Let's start with the surface the binder covered on our target, a DUF427 domain-containing protein. It was made of strands and the loops beside them, with a cluster of aromatic side chains, a run of small polar residues, and scattered charges of both signs.

Here is the target sequence: MAIAKWNGVVLAESESVKEIEGNLYFPPESVNKEYLRESDTRSTCPWKGLAHYFDIVVNGEDNNDAAWSYPEPKEAAKEITGHFAFWKGVEVIP

And here is the starting design, a 79-residue minibinder: SEEELAREYREHLAELEYNLRKQRRDGDSVEILEEMGRRLFRDFIVYFAFPMNIEMSEEDLERLVDALAYHFVTEVILQ

Folding the sequences together gives this model.
């Protein structure tokens, strides 16, 4: 059971996370999207594709670009389609 | 082509610089900037090393990524 927590709340909890390049990717249905706000930040991975970033907003505090997801990944990364990964001080417990 | 690779190189580098400068403007610590830098430079190196038939051990890749991220953050972003 993996858990992602920040600023007193659970952002995601799942038994079905994928680990790729040291990051845990949470299934889209396991993520509490009420705490996420879309960002204009993008990054490109040569084999995963275009990442979309999200700010985490909890109790009036923002953690900008602290989550990312690949909504339309390249074939090699199709298993994490729509999954979310977290960084920037989000506590990720495997 | 060489021209296409050069264009893609500049575009990826510009994306990487933009992302790191945004993190700096958002008030993120040096440690956070370096962490994002390592992630982005790993993708950057892999993107261009493969078409050039450059083989690199995982250990050598991580050392190069660490060095590039450190230097770029300290000498380009924070300056």

The binder's first helix lay along the target's T41 to T44 and reached D65. Its second helix covered the target's Y53, W68 and W87 and continued toward C45 and P46. Every structure and binding effect here was computed rather than measured. Each design made one replacement in the reference, meaning the best binder up to that point.

## Design 1: D28W

After D28W, the predicted interface was plausibly less stable. In the loop between the binder's first two helices, D28 had formed a salt bridge with the target's K88. Tryptophan removed the charge and added a bulky ring, and the complex could not be modelled reliably. Either change may have been responsible, and we kept the starting design.

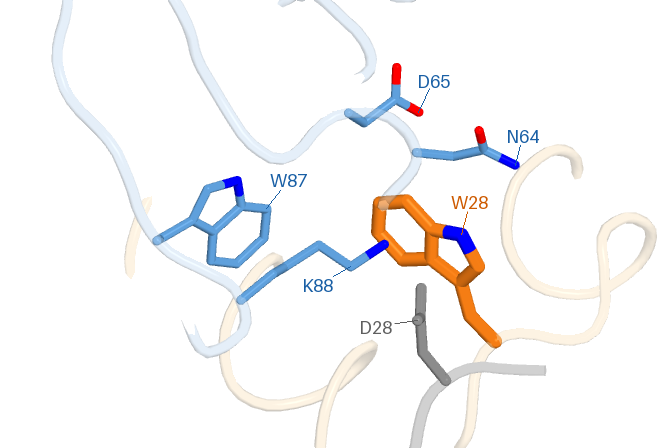
D28W near the target's N64, D65, W87 and K88, with the old side chain gray, the new one orange and target residues blue. In every panel, a dashed line is a polar contact in that particular model; the text follows the consensus of the predictions, so the two can differ.

## Design 2: I32V

When it came to I32V, predicted binding got much better. On the binder's second helix, isoleucine had rested against the target's W87 and K88, and valine, one carbon smaller, touched the same residues. Elsewhere, the binder's Y47 gained contact with the target's W47, while the binder's Q23 lost its hydrogen bonds to the target's D65 and K88. Perhaps the shorter side chain let the helix settle differently. This became the reference.

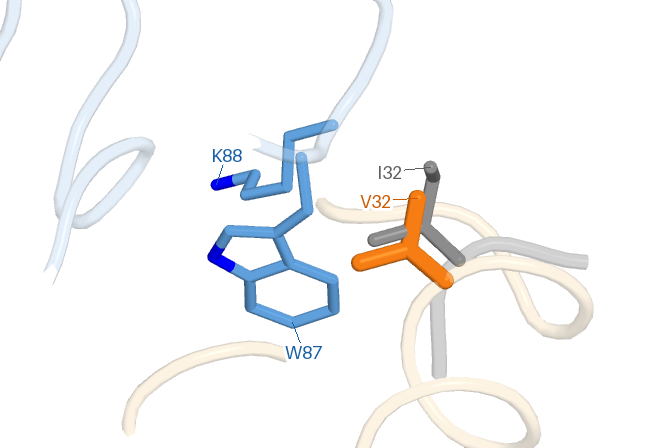
I32V beside the target's W87 and K88.

## Design 3: M36F

The binder bearing M36F outperformed the reference in the prediction. One turn along from the new valine, methionine had lain against the target's Y53 and W87. Phenylalanine kept those partners, but offered them a flat, rigid ring in place of a flexible chain, which probably suited this aromatic patch. We carried F36 forward with V32.

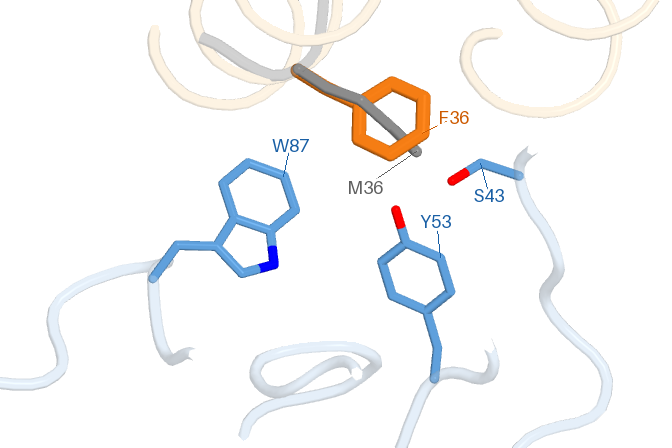
M36F with the target's S43, Y53 and W87.

## Design 4: K22N

K22N rendered the binder far less sticky toward the target, as modelled. From the binder's first helix, lysine had hydrogen-bonded to the target's T41 and formed a salt bridge with D65. Asparagine can make hydrogen bonds too, but it is shorter and neutral, so it probably could not stand in. No dependable binding arrangement emerged, and the lysine stayed.

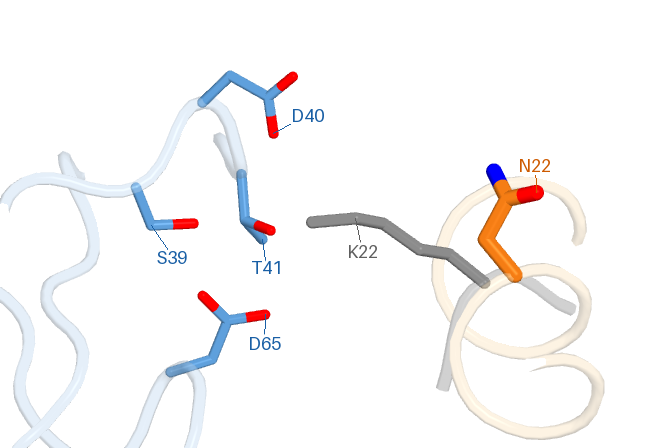
K22N overlaid on the reference pose, near the target's S39, D40, T41 and D65.

## Design 5: R39F

With R39F, the computed interface looked much less stable. Arginine, on the binder's second helix, had leaned against the target's W68 while hydrogen-bonding to Y53. Phenylalanine preserved the contact with W68 but had no polar group to offer the tyrosine. This spot apparently called for more than a hydrophobic surface, and we kept R39.

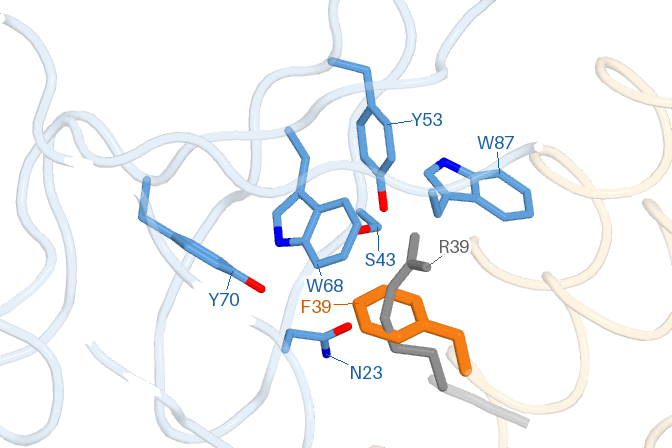
R39F among the target's Y53, W68, Y70 and W87.

## Design 6: F48V

As for F48V, predicted binding stayed about where it was. The binder's F48, on the second helix, had made no consistent contact, whereas valine reached the target's P46. The binder's Y47 also gained contact with the target's E21 and hydrogen bonds to E21 and W47. Meanwhile, the binder's D43 lost its contact with the target's C45 and a salt bridge it had by then formed with the target's K48. Gains and losses may have cancelled, and the reference stood.

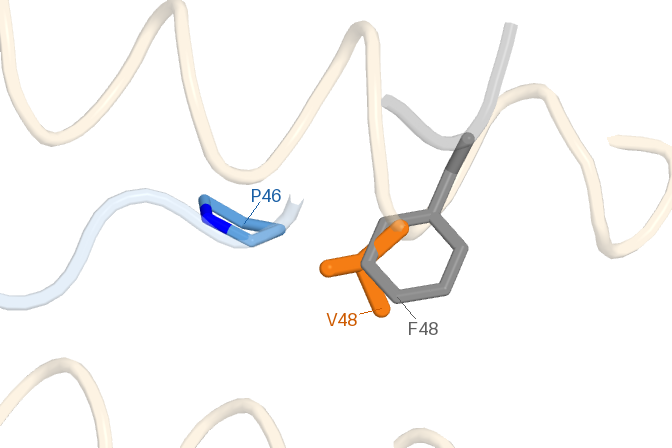
F48V next to the target's P46.

## Design 7: K22L

The binder bearing K22L fell far short of the reference in the prediction. Leucine could supply neither the lysine's hydrogen bond to the target's T41 nor its salt bridge to D65, and the binder's placement became uncertain. Taken with asparagine, this suggested that the site favored a long, positively charged side chain. We again kept K22.

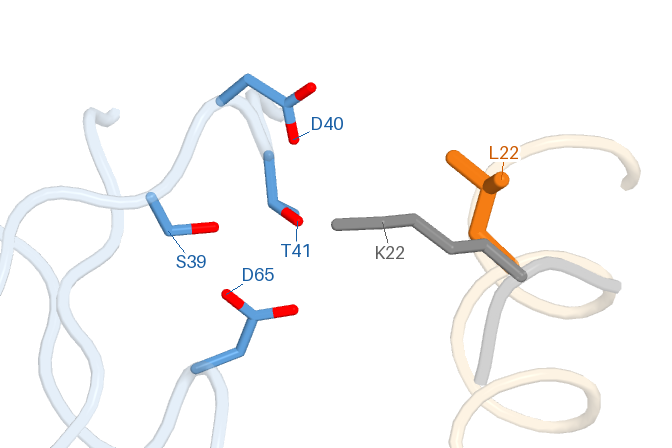
K22L overlaid on the reference pose, with the target's T41 and D65 nearby.

## Design 8: F36L

F36L was predicted to make the binder much less sticky. The phenylalanine ring had sat against the target's Y53 and W87, and with leucine there was no trustworthy model of the complex. Hydrophobicity alone was apparently not enough. Being branched and shorter than either methionine or phenylalanine, leucine may have fitted poorly against those rings. F36 remained.

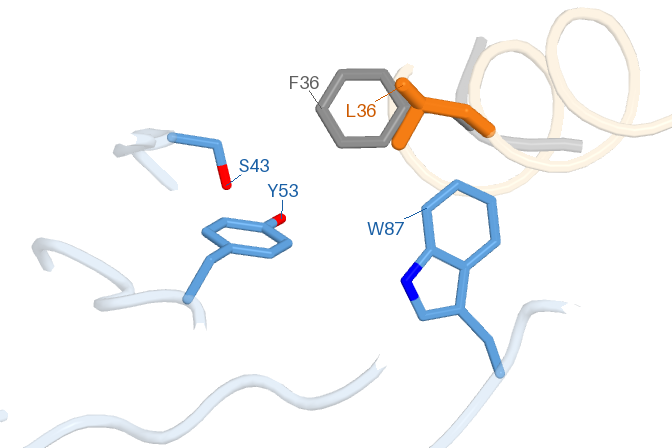
F36L overlaid on the reference pose, beside the target's S43, Y53 and W87.

## Design 9: F36R

After F36R, the modelled interface was likely to be far less stable. Arginine still touched the target's Y53 and W87, and even added a hydrogen bond to Y53, although the binder's D43 lost its salt bridge to the target's K48. The new bond probably could not repay the cost of tucking a charge into a spot that had favored uncharged side chains. We kept phenylalanine.

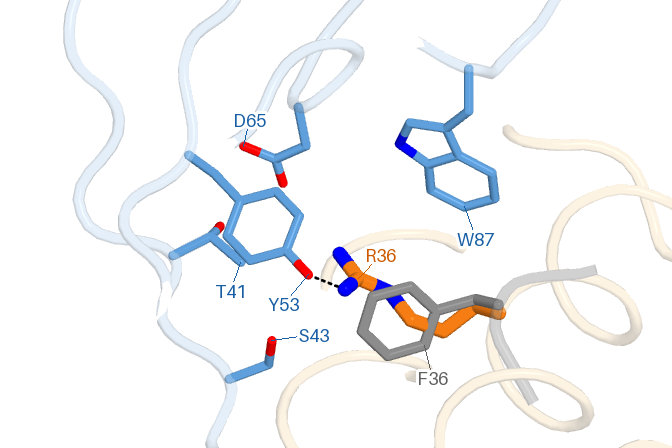
F36R with the target's S43, Y53, D65 and W87.

## Design 10: V32I

When it came to V32I, predicted binding got much worse. This restored the original isoleucine, now with the binder's F36 alongside. Both side chains touched the target's W87 and K88, so the contacts did not explain the gap. Still, valine had now been strongly preferred with either methionine or phenylalanine at binder position 36, hinting at limited room. V32 stayed.

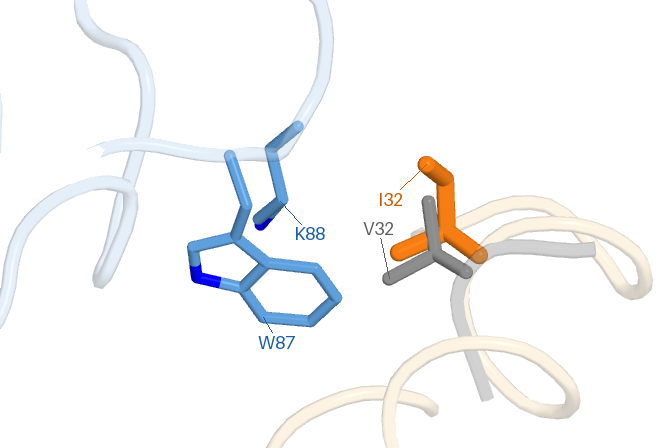
V32I beside the target's W87 and K88.

## Design 11: D43W

The binder bearing D43W was computed to underperform the reference by a wide margin. Aspartate, on the binder's second helix, had touched the target's C45 and paired with K48, despite lying near the negative E21. Tryptophan removed that possible repulsion, but also gave up the salt bridge and demanded much more space. The binder found no convincing position, and we kept D43.

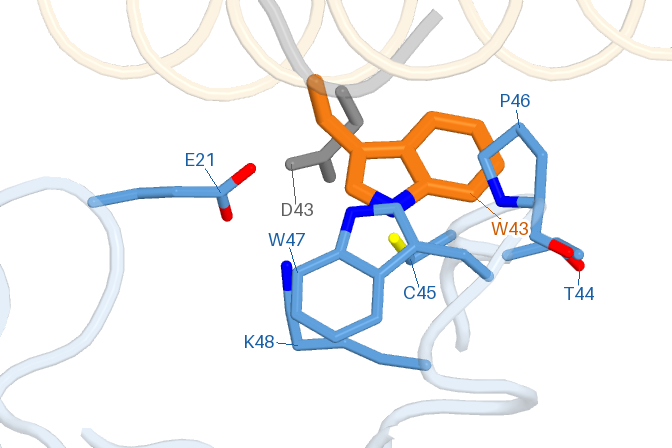
D43W overlaid on the reference pose, near the target's E21, C45, P46, W47 and K48.

## Design 12: D43Y

D43Y left the binder far less sticky in the prediction. Tyrosine offered a hydroxyl, but no charge to match the target's K48, and it placed a ring where the small aspartate had met C45. Again the bound arrangement was uncertain. Both aromatic replacements changed size and charge together, so we could not tell which mattered more. The aspartate remained.

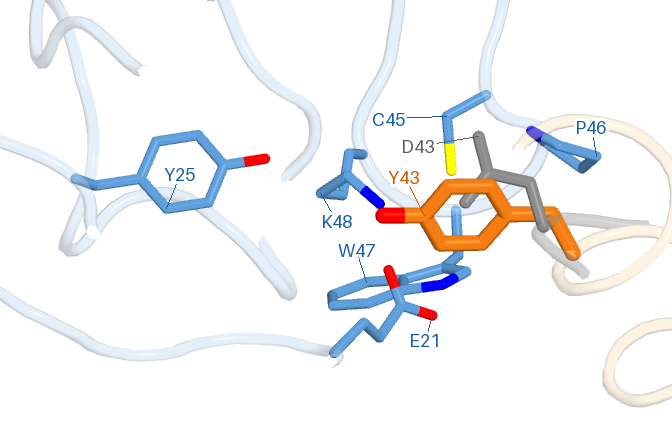
D43Y overlaid on the reference pose, near the target's E21, Y25, C45 and K48.

## Design 13: Y18R

With Y18R, the predicted interface was plausibly as stable as before. Neither tyrosine nor arginine at this position on the binder's first helix consistently touched the target. The binder's K22 lost its hydrogen bond to the target's T41 without evident cost, suggesting that this bond alone did not explain the lysine's value. The reference was unchanged.

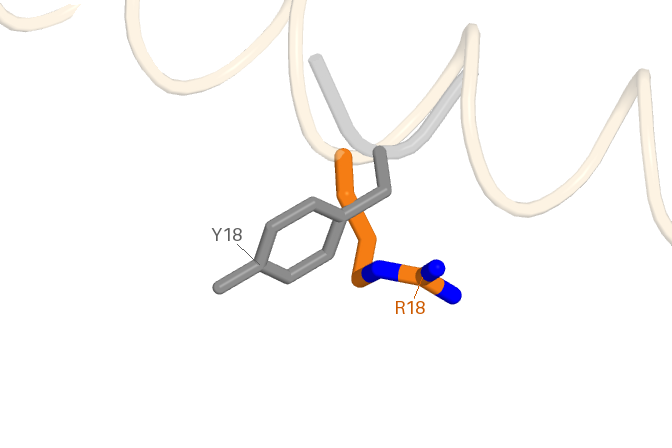
Y18R, with no target residue close enough to be drawn.

## Design 14: L61I

As for L61I, computed binding barely moved. This position lay on the binder's third helix, and neither side chain had lasting contact with the target. Exchanging similar hydrophobic residues away from the interface probably disturbed little. We kept leucine.

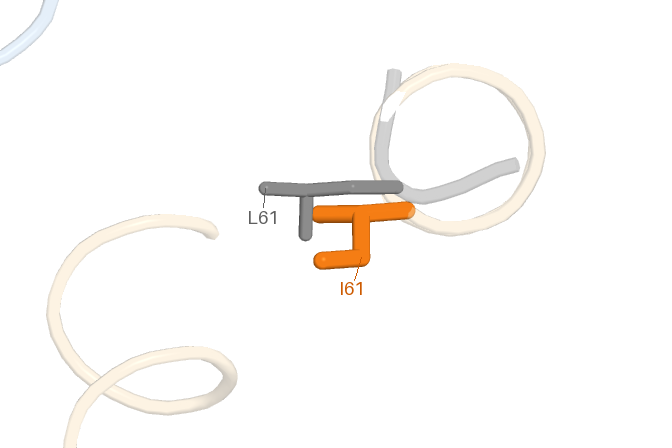
L61I, with no target residue near enough to appear.

## Design 15: P51V

The binder bearing P51V beat the reference in the prediction. Neither residue, at the far end of the binder's second helix, made sustained contact with the target. Elsewhere, the binder's D26 no longer sat close to the target's D65, which may have eased repulsion between like charges. Proline also constrains the backbone and lacks an amide hydrogen, so replacing it may have acted through the binder's shape. This became the reference.

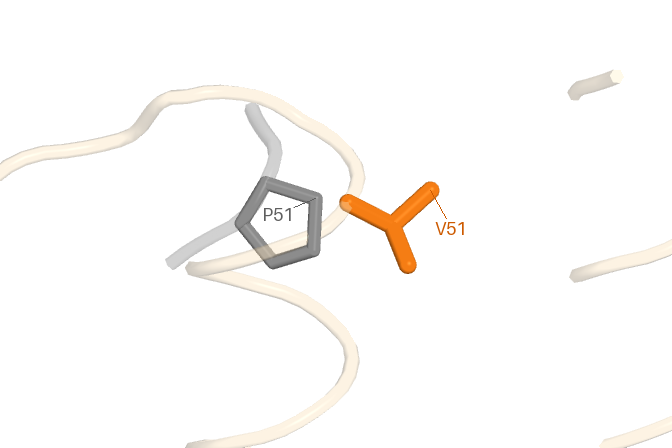
P51V, with no target residue within drawing range.

## Design 16: L40M

L40M made the binder neither more nor less sticky, as modelled. Leucine on the binder's second helix rested against the target's S43, and methionine did likewise. The position seemed to accept either medium-sized hydrophobic side chain, and we retained L40.

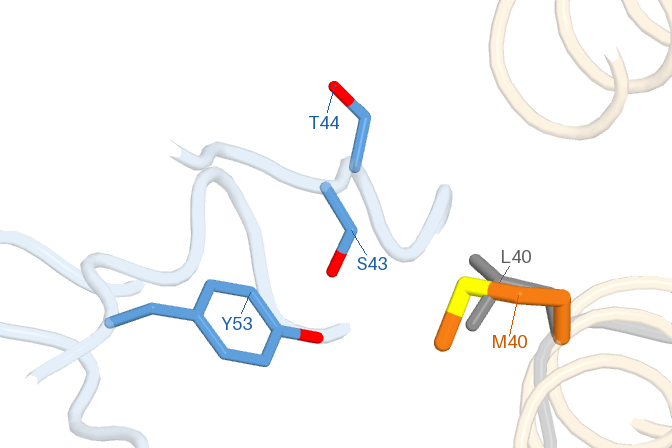
L40M with the target's S43, T44 and Y53.

## What this target wants

The best design overall carried I32V+M36F+P51V. It was predicted to bind far better than the starting design, with a confidently modelled interface.

Here is its sequence: SEEELAREYREHLAELEYNLRKQRRDGDSVEVLEEFGRRLFRDFIVYFAFVMNIEMSEEDLERLVDALAYHFVTEVILQ

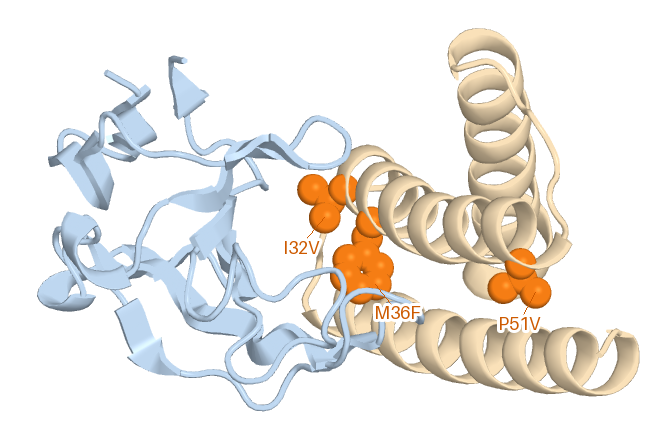
The whole final complex, with the target pale blue, the binder pale orange, and side chains that differ from the start as orange spheres.

So what did the predictions favor? On the binder's second helix, they favored a compact valine at 32 against the target's W87 and K88, and a phenylalanine at 36 against Y53 and W87. At binder position 39 they preferred arginine, which could both lie against the target's W68 and hydrogen-bond to Y53. Away from the interface, valine was preferred to proline at binder position 51.

Around that core, they favored lysine at binder position 22, by the target's T41 and D65, and aspartates at binder positions 28 and 43, facing the target's K88 and K48. The binder's E15 and N19 hydrogen-bonded to the target's T44 and R42 backbone, and its E35 and Y47 touched the target's W87 and the P46–W47 loop, though none of those binder residues was varied.

What they disfavored on the binder was isoleucine at 32, leucine or arginine at 36, asparagine or leucine at 22, and aromatic rings in place of D28, R39 or D43. Close fit against the aromatic patch, with charged partners preserved around it, appeared to matter more than added bulk.